Side-chain choices in a minibinder for a CipC-like protein

The surface covered by this binder is a mostly helical face of the CipC-like antibiotic response protein from Sordariomycetes. It combines alanines, leucines, a methionine and a phenylalanine with many charged and polar side chains. The binder has 71 residues and meets this face with two helices and the loop between them.

Target sequence: MFGFGEAKDARDEVYDGQPHESKLSHELLGSAAAFEGMRLWEQNQRKEGKAVDHGLAKEMLAAAAAFEVDKLVETKGLDFVDREKAKHHAKKQAEELYDQQYGGKSEFHPDHDSPQEFSSY

Starting binder sequence: SEAARQAEIRGLRAKLAIDSRIRALIERLIRRLEAEGGPEENPHNMRRLTGKLRETLQTMRAAEARLRELQ

This is the structural model for those sequences.
């Protein structure tokens, strides 16, 4: 199943690894940013301690993923990557991961289980 | 050189366009949270979003200042 495992691998390669420039596509960057953006968004949302509807959650998640793309481009000098395409990919993938984890619920709630892949950070 | 100067101008304008879209997204989210109880009901979300808005505005002001120097 394409999902958290693949996104975690992308995140680890981009944030922690030394990927060759030939492997740095807007899809890889976007996938890494989606995973990390969702992880950080979730941490913050659980501190909030209240439920949030899926619509608002996805809007906040899209922003969080976009923040991570900008961070990666700026801190790792990745100006050669198409930033707009990376943000589009990151937004779509973060929404898909959200639906895989929480789509069966009526809303996001801080008491719901986190993805297993977030536990190693 | 003039070519390098023009390239920097184009880069700064592209950056401002991207940052402007992020600013609008953050401002929309802040408005939604203000309608849903504001910082009293959403202290962590509001802190994160207002912090990010401040950072984005600072980056945009720096780019605008650099453009004024180049033009």
């Amino acid at each position: 199943m394409f999902g958290f495992g693949e996104a975690k691998d992308a995140r680890d390669e981009v944030y922690d690894g030394q990927p060759h420039e030939s492997k740095l596509s807007h899809e890889l960057l976007g996938s890494a940013a989606a995973f990390e953006g969702m992880r950080l968004w979730e941490q913050n949302q659980r501190k909030e301690g209240k439920a949030v509807d899926h619509g608002l959650a996805k809007e906040m998640l899209a922003a969080a993923a976009a923040f991570e793309v900008d961070k990666l481009v700026e801190t790792k000098g990745l100006d050669f990557v198409d930033r707009e395409k990376a943000k589009h990919h990151a937004k779509k993938q973060a929404e898909e991961l959200y639906d895989q984890q929480y789509g069966g619920k009526s809303e996001f709630h801080p008491d719901h289980d986190s993805p297993q892949e977030f536990s190693s950070y | 050189s003039e070519a390098a100067r023009q390239a920097e101008i184009r880069g700064l304008r592209a950056k401002l366009a991207i940052d402007s879209r992020i600013r609008a997204l953050i401002e929309r989210l802040i408005r939604r949270l203000e309608a849903e109880g504001g910082p009293e009901e959403n202290p962590h979300n509001m802190r994160r979003l207002t912090g990010k808005l401040r950072e984005t505005l600072q980056t945009m002001r720096a780019a605008e200042a650099r453009l004024r120097e180049l033009q």

All structures and binding effects here are computed rather than measured, and may be mistaken. Each mutant is compared with the baseline, the best design so far, which at first is the starting sequence. Edits always refer to binder residues.

1. The first mutant is L25→W/P43→R. Binder L25, in helix 1, rests against target A63, while P43, in helix 2, only grazes target E48. The mutant ranks lower and is set aside. It has no reliably modelled pose. Tryptophan may be too bulky opposite the alanine, but its effect cannot be separated from that of the arginine.

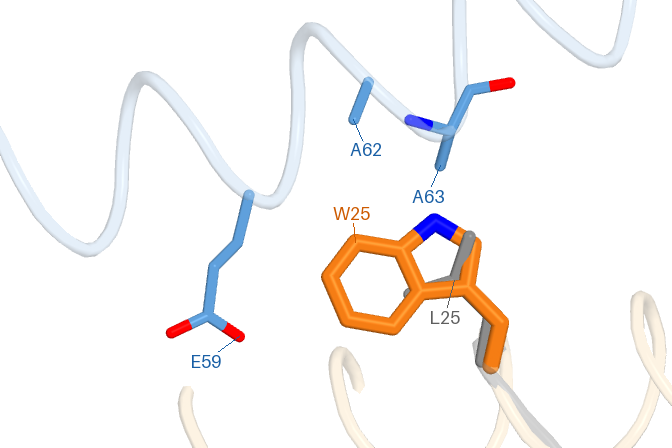
L25→W overlaid on the baseline pose near target E59, A62 and A63, with the old side chain gray, the new one orange and target residues blue. Only one of the repeated predictions is pictured each time, with dashes for its possible hydrogen bonds; only those that persist from model to model count as bonds in the text.

2. I22→K/L29→Y changes two residues of helix 1. I22 lightly touches target A66, F67, D70 and K87, and L29 lies against target E59 and M60. Computed binding goes down sharply, and the binder's placement becomes uncertain. A charge or a large ring could each disturb this largely nonpolar contact.

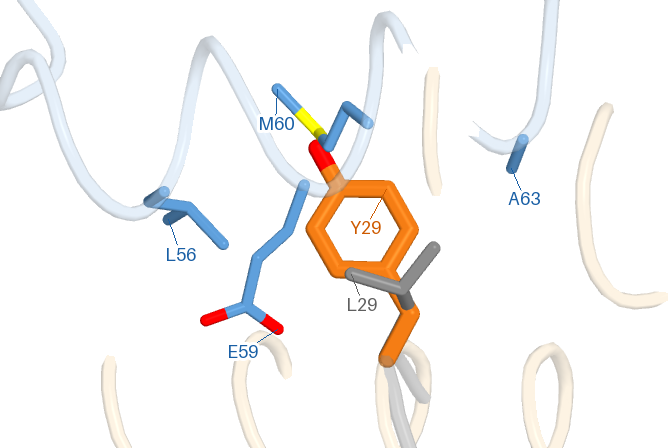
L29→Y overlaid on the baseline pose, with target L56, E59, M60 and A63.

3. In L33→V/K52→E, the original leucine brushes target L56 and the lysine leans on target F67. The mutant is far inferior by the score and yields no dependable pose. Glutamate may cover the ring less well than lysine's long chain, though the valine could also contribute.

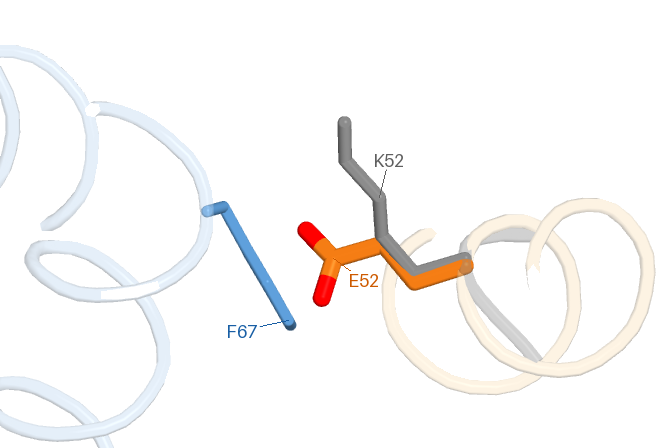
K52→E overlaid on the baseline pose beside target F67.

4. I22→T alone replaces the isoleucine that skims target A66, F67, D70 and K87. It is predicted to bind much worse, with no trustworthy pose. Threonine keeps the branched shape but is smaller and more polar, so even these light contacts seem to call for a hydrophobic side chain.

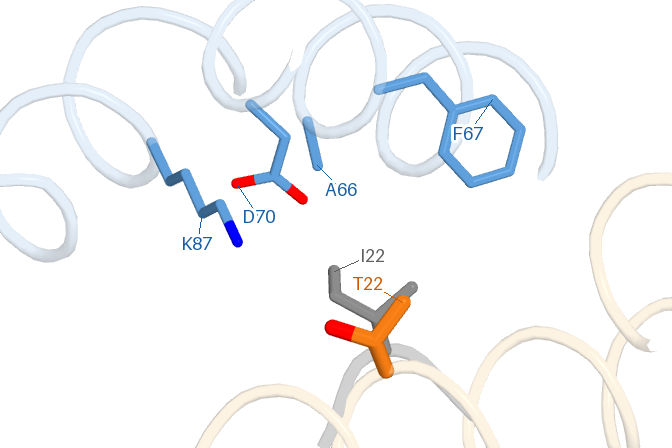
I22→T overlaid on the baseline pose among target A66, F67, D70 and K87.

5. R32→V replaces an arginine that lies along target L56 and forms a salt bridge with target E59. The mutant ranks far lower, and its contacts cannot be assigned. Arginine probably suits this site by offering both reach and a positive tip, neither of which valine has.

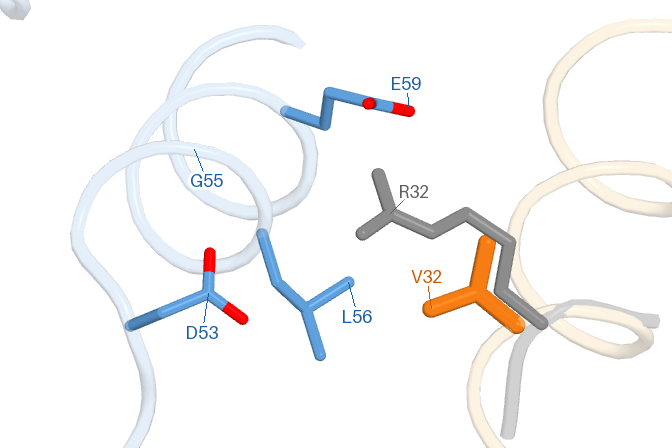
R32→V overlaid on the baseline pose near target D53, L56 and E59.

6. L49→F edits a helix 2 leucine that has no consistent contact with the target. Computed binding goes up greatly, and this mutant becomes the baseline. F49 reaches target M60 and F67, while binder R48 loses its contact with target N44. The larger ring likely fills a hydrophobic gap that leucine leaves open.

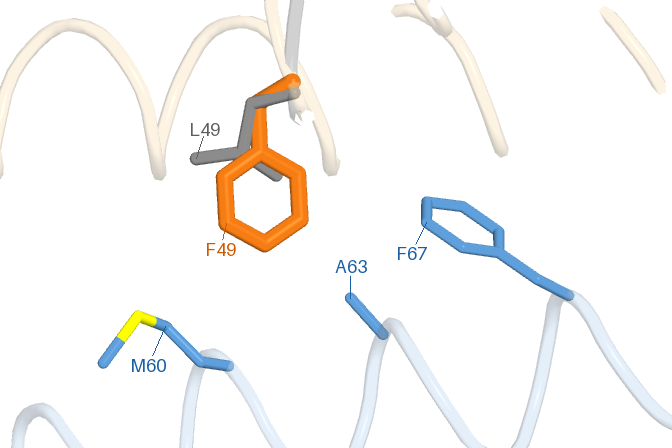
L49→F with target M60, A63 and F67.

7. N42→R alters a loop residue in marginal contact with target E48 and K50. The edit is predicted to be strongly deleterious, and no pose can be relied on. The old contacts do little to explain this, though repulsion from target K50 or a change in loop shape is possible.

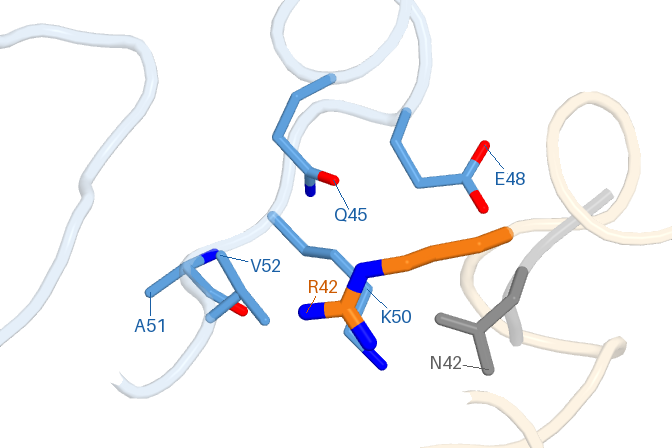
N42→R overlaid on the baseline pose near target Q45, E48 and K50.

8. I18→S/L29→V shortens two side chains: I18, which rests on target R83, and L29, which meets target E59 and M60. The mutant is predicted to bind better, and both edits enter the baseline. S18 hydrogen-bonds to target E84 and K87, and V29 keeps the leucine's partners. Binder L25 gains packing against target A62, as does binder R28 against target E59. Serine plausibly suits its charged surroundings and valine may let the helix settle closer, but neither edit is tested alone.

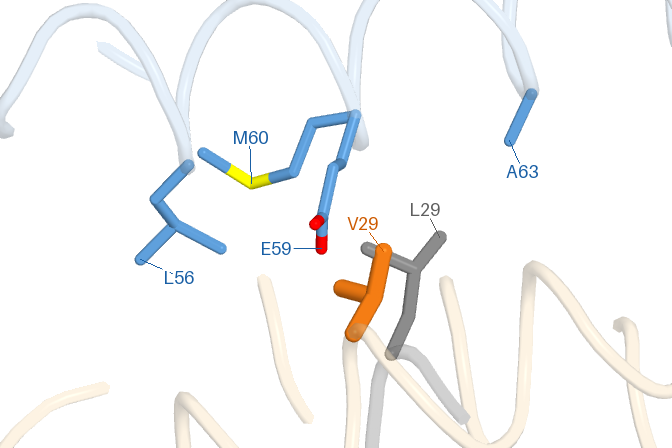
L29→V with target L56, E59, M60 and A63.

9. Next comes V29→K/R32→W. In the baseline, V29 contacts target E59 and M60, while R32 touches target L56 and now pairs with target D53. The mutant is much inferior by the score and cannot be placed with confidence. Burying a lysine or losing the arginine's salt bridge could each account for this.

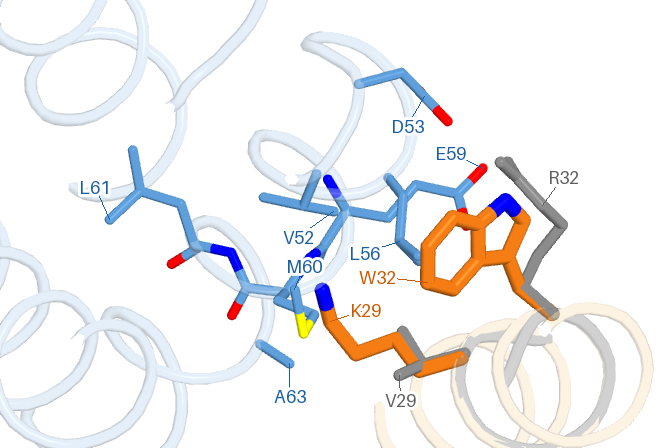
V29→K/R32→W overlaid on the baseline pose near target D53, L56, E59 and M60.

10. I22→F/V29→M enlarges I22, now seated against target A66, and V29, which sits on target E59 and M60. Computed binding drops steeply. F22 contacts target A66 and F67, and M29 keeps the valine's partners. Binder E36 and F49 gain contacts with target L56 and A63, respectively, but binder L25 and R28 lose their recently added packing, and R32 loses its bridge to target D53. The extra bulk may push helix 1 out of its close fit.

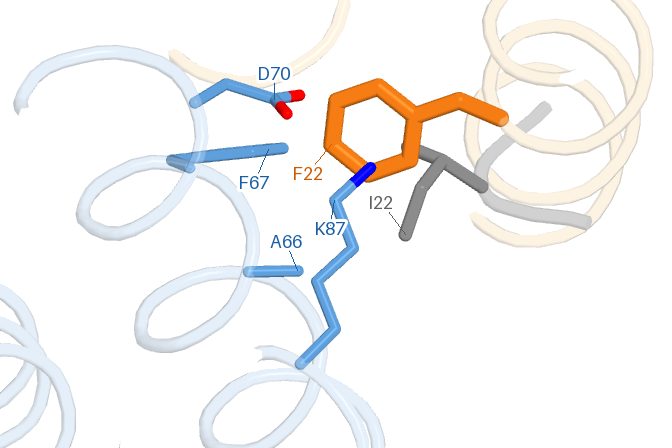
I22→F with target A66, F67, D70 and K87.

11. E55→T replaces a helix 2 glutamate that has no lasting contact with the target. The edit is predicted to be neutral, so the baseline stays as it is. Threonine makes no stable contact either, which probably explains the lack of effect.

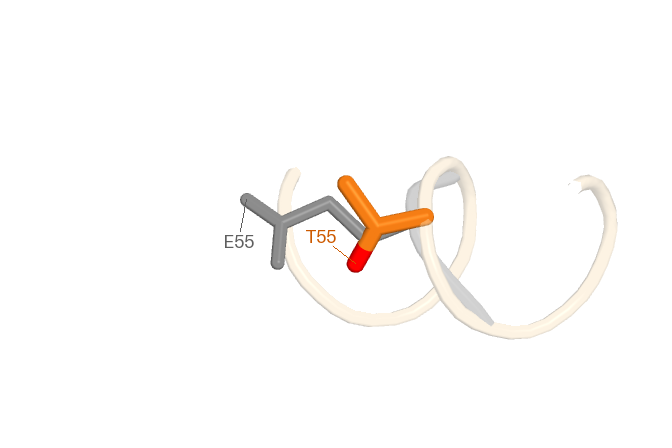
E55→T, with no target residue near enough to be drawn.

12. D19→L/E55→T pairs the same threonine edit, at a position still free of contacts, with a change to D19, which lies near the like-charged target D70. The mutant ranks higher, and both edits are carried forward. L19 packs against target D70, and T55 now meets target F67. Binder K15 and S18 gain packing on target R83, and S18 adds a backbone hydrogen bond with target K87. Binder I26 and F49 ease away from target F67, and binder R28 loses its packing on target E59. Since E55→T alone is neutral, relief of charge repulsion by D19→L is the likelier cause, although the edits may cooperate.

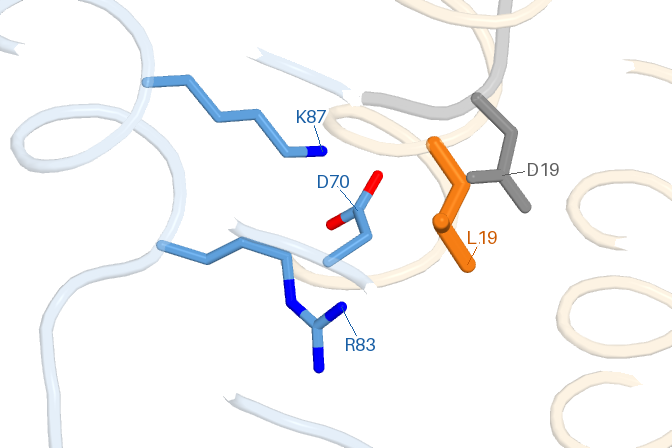
D19→L with target D70, R83 and K87.

13. F49→L/T56→M restores leucine where F49 presses on target M60, and lengthens T56, which just reaches target F67. It is predicted to bind far worse. L49 scarcely meets target M60, and binder K52 loses contact with target A64, although M56 packs against target F67 and binder N45 against target M60. Loss of the ring is the probable cause, in line with mutant 6, but the methionine may share the blame.

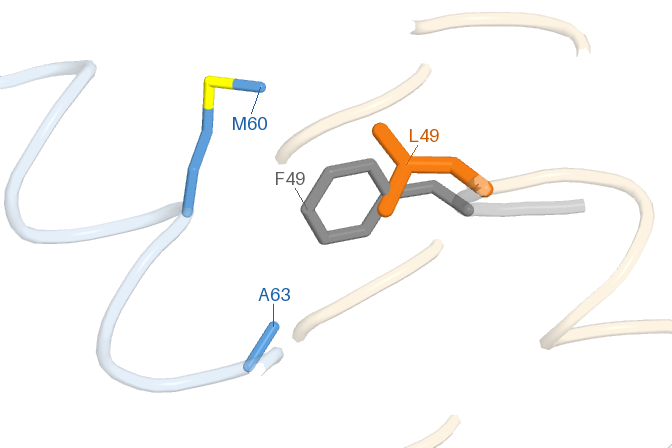
F49→L with target M60 and A63.

14. In S18→Y/R32→L, the serine touches target R83 and hydrogen-bonds to target E84 and K87, while the arginine contacts target L56 and bridges to target E59. The pair is predicted to be highly deleterious, and the pose is unresolved. Tyrosine may not fit where serine does, and leucine cannot form the salt bridge.

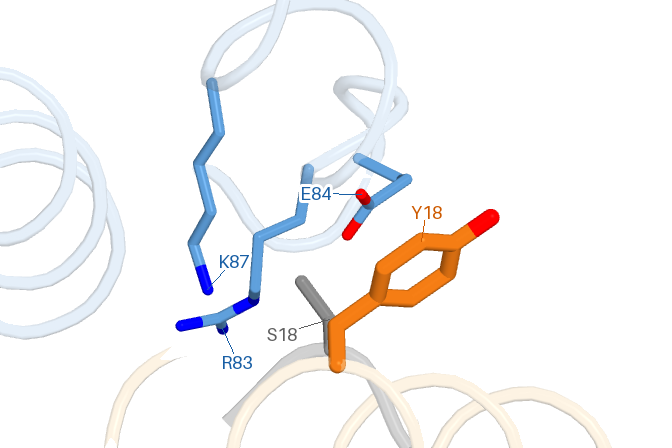
S18→Y overlaid on the baseline pose near target R83, E84 and K87.

15. R28→N/T59→H edits both helices. Binder R28 forms a salt bridge with target E59, and binder T59 rests on target E74. The mutant ranks much lower. The binder adopts a different pose, with N28 faintly touching target N44 and H59 lacking a regular partner. One or both original contacts may help hold the binder in register.

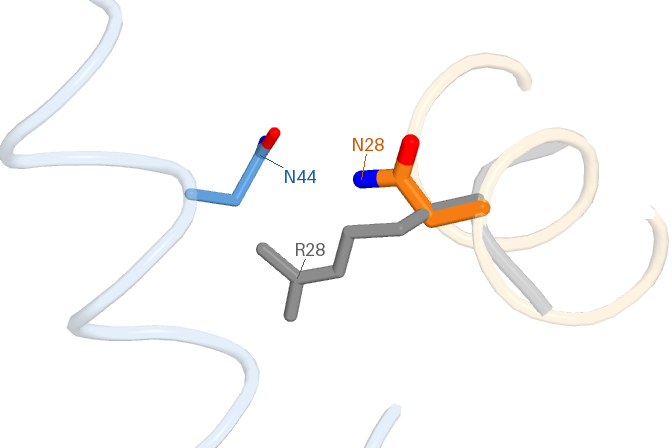
R28→N near target N44, with the old binder overlaid on the new pose.

16. H44→K/F49→S changes H44, which lies against target K47 and E48 and has a backbone hydrogen bond with the latter, and F49, which covers target M60. Computed binding falls a long way, and no credible pose emerges. Serine presumably leaves the hydrophobic site unfilled, while lysine may be repelled by target K47.

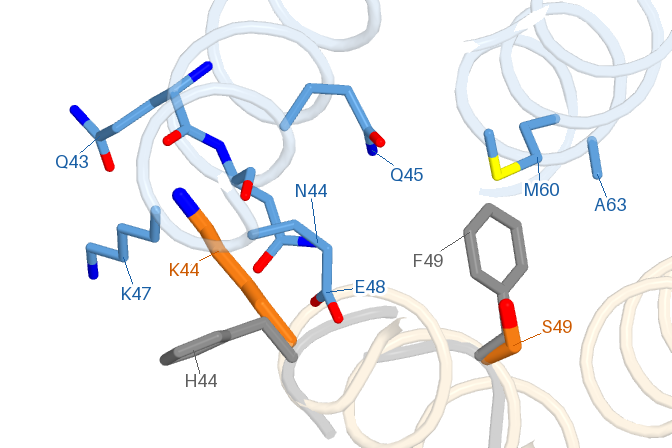
H44→K/F49→S overlaid on the baseline pose near target K47, E48, M60 and A63.

17. I26→F/H44→L replaces I26, now only glancing off target A63 and F67, and the histidine beside target K47 and E48. The mutant is far inferior by the score. F26 packs against both of its neighbours, L44 retains the histidine's contacts, and binder N45 reaches target M60. However, binder L25 leaves target A62, and hydrogen bonds are lost from binder E41 to target K50 and from binder N45 to target N44. Local packing may come at the cost of the wider fit, with either edit responsible.

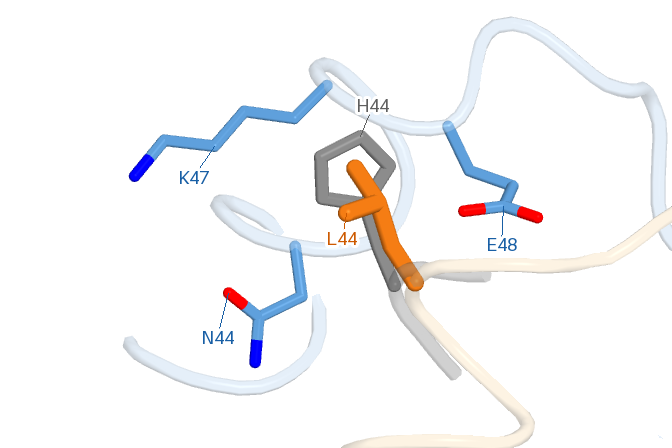
H44→L with target N44, K47 and E48.

18. R48→Y replaces a helix 2 arginine that leans on target N44. The mutant ranks about level with the baseline and is not kept. Y48 retains that contact, packs against target W41 and hydrogen-bonds to its backbone. The contacts do not explain why these additions bring no gain.

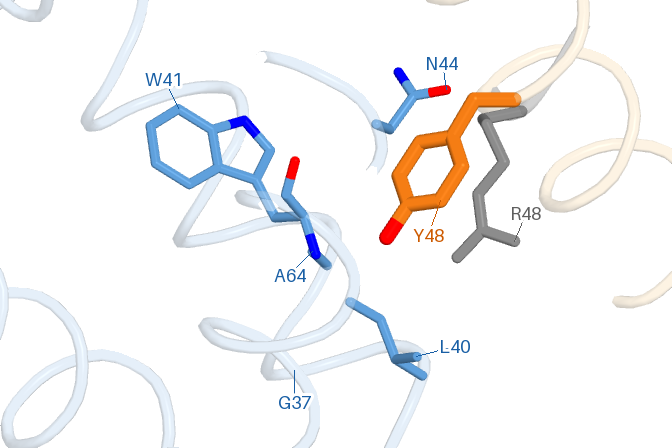
R48→Y with target L40, W41, N44 and A64.

19. In E41→G/N45→T, loop residue E41 has a backbone hydrogen bond with target K50. Binder N45 hydrogen-bonds to target N44 and Q45, and meets target E48 through packing and a backbone hydrogen bond. Computed binding is essentially unchanged, and the baseline stands. G41 keeps the backbone bond and T45 hydrogen-bonds to all three partners. Binder N42 gains contact with target E48, while binder L25 loses target A62. The preserved polar network likely explains the tolerance.

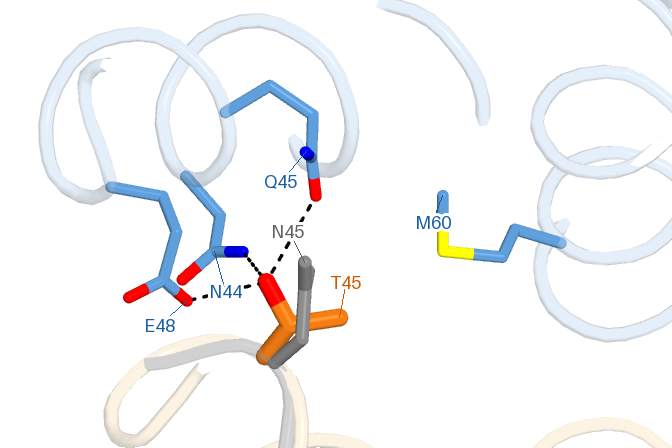
N45→T with target N44, Q45, E48 and M60.

The best design overall is mutant 12, which carries I18→S/D19→L/L29→V/L49→F/E55→T. It ranks far above the start, and its interface is predicted with confidence.

Final binder sequence: SEAARQAEIRGLRAKLASLSRIRALIERVIRRLEAEGGPEENPHNMRRFTGKLRTTLQTMRAAEARLRELQ

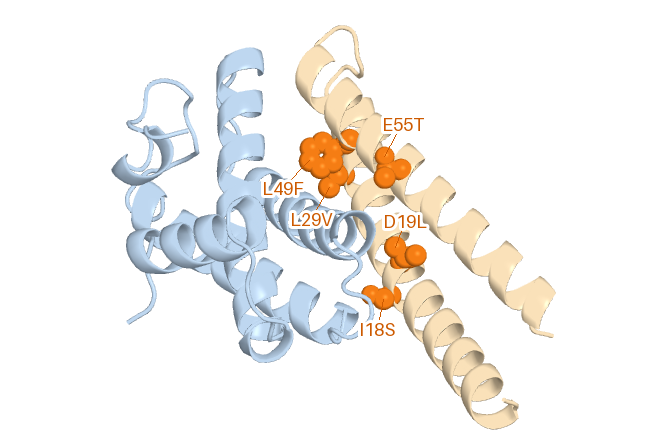
The whole final complex, with the target pale blue, the binder pale orange and side chains that differ from the start as orange spheres.

The predictions favor a closely fitted hydrophobic centre over target M60, A62, A63, A66 and F67. Phenylalanine at binder position 49 gives the clearest single gain. Along helix 1 they favor moderate aliphatic side chains, as in I22, L25, I26 and V29. Threonine at 22 is strongly disfavored, and every mutant with an aromatic ring or lysine at these positions ranks lower, though each also carries a second edit.

Around that centre, the predictions favor matching the target's charges and polar groups. This means arginines at binder positions 28 and 32 near target E59, with the firmer evidence for 32, and leucine rather than an acid at 19, opposite target D70. Paired edits also point to a small hydrogen-bonding residue at 18 for target E84 and K87, and to keeping binder H44 and K52. In the loop, asparagine at 42 is much preferred to arginine. Positions 41, 45 and 48 accept the tested replacements, which preserve their main contacts. What to avoid is bulk that gains a local contact while loosening the rest of the modelled interface.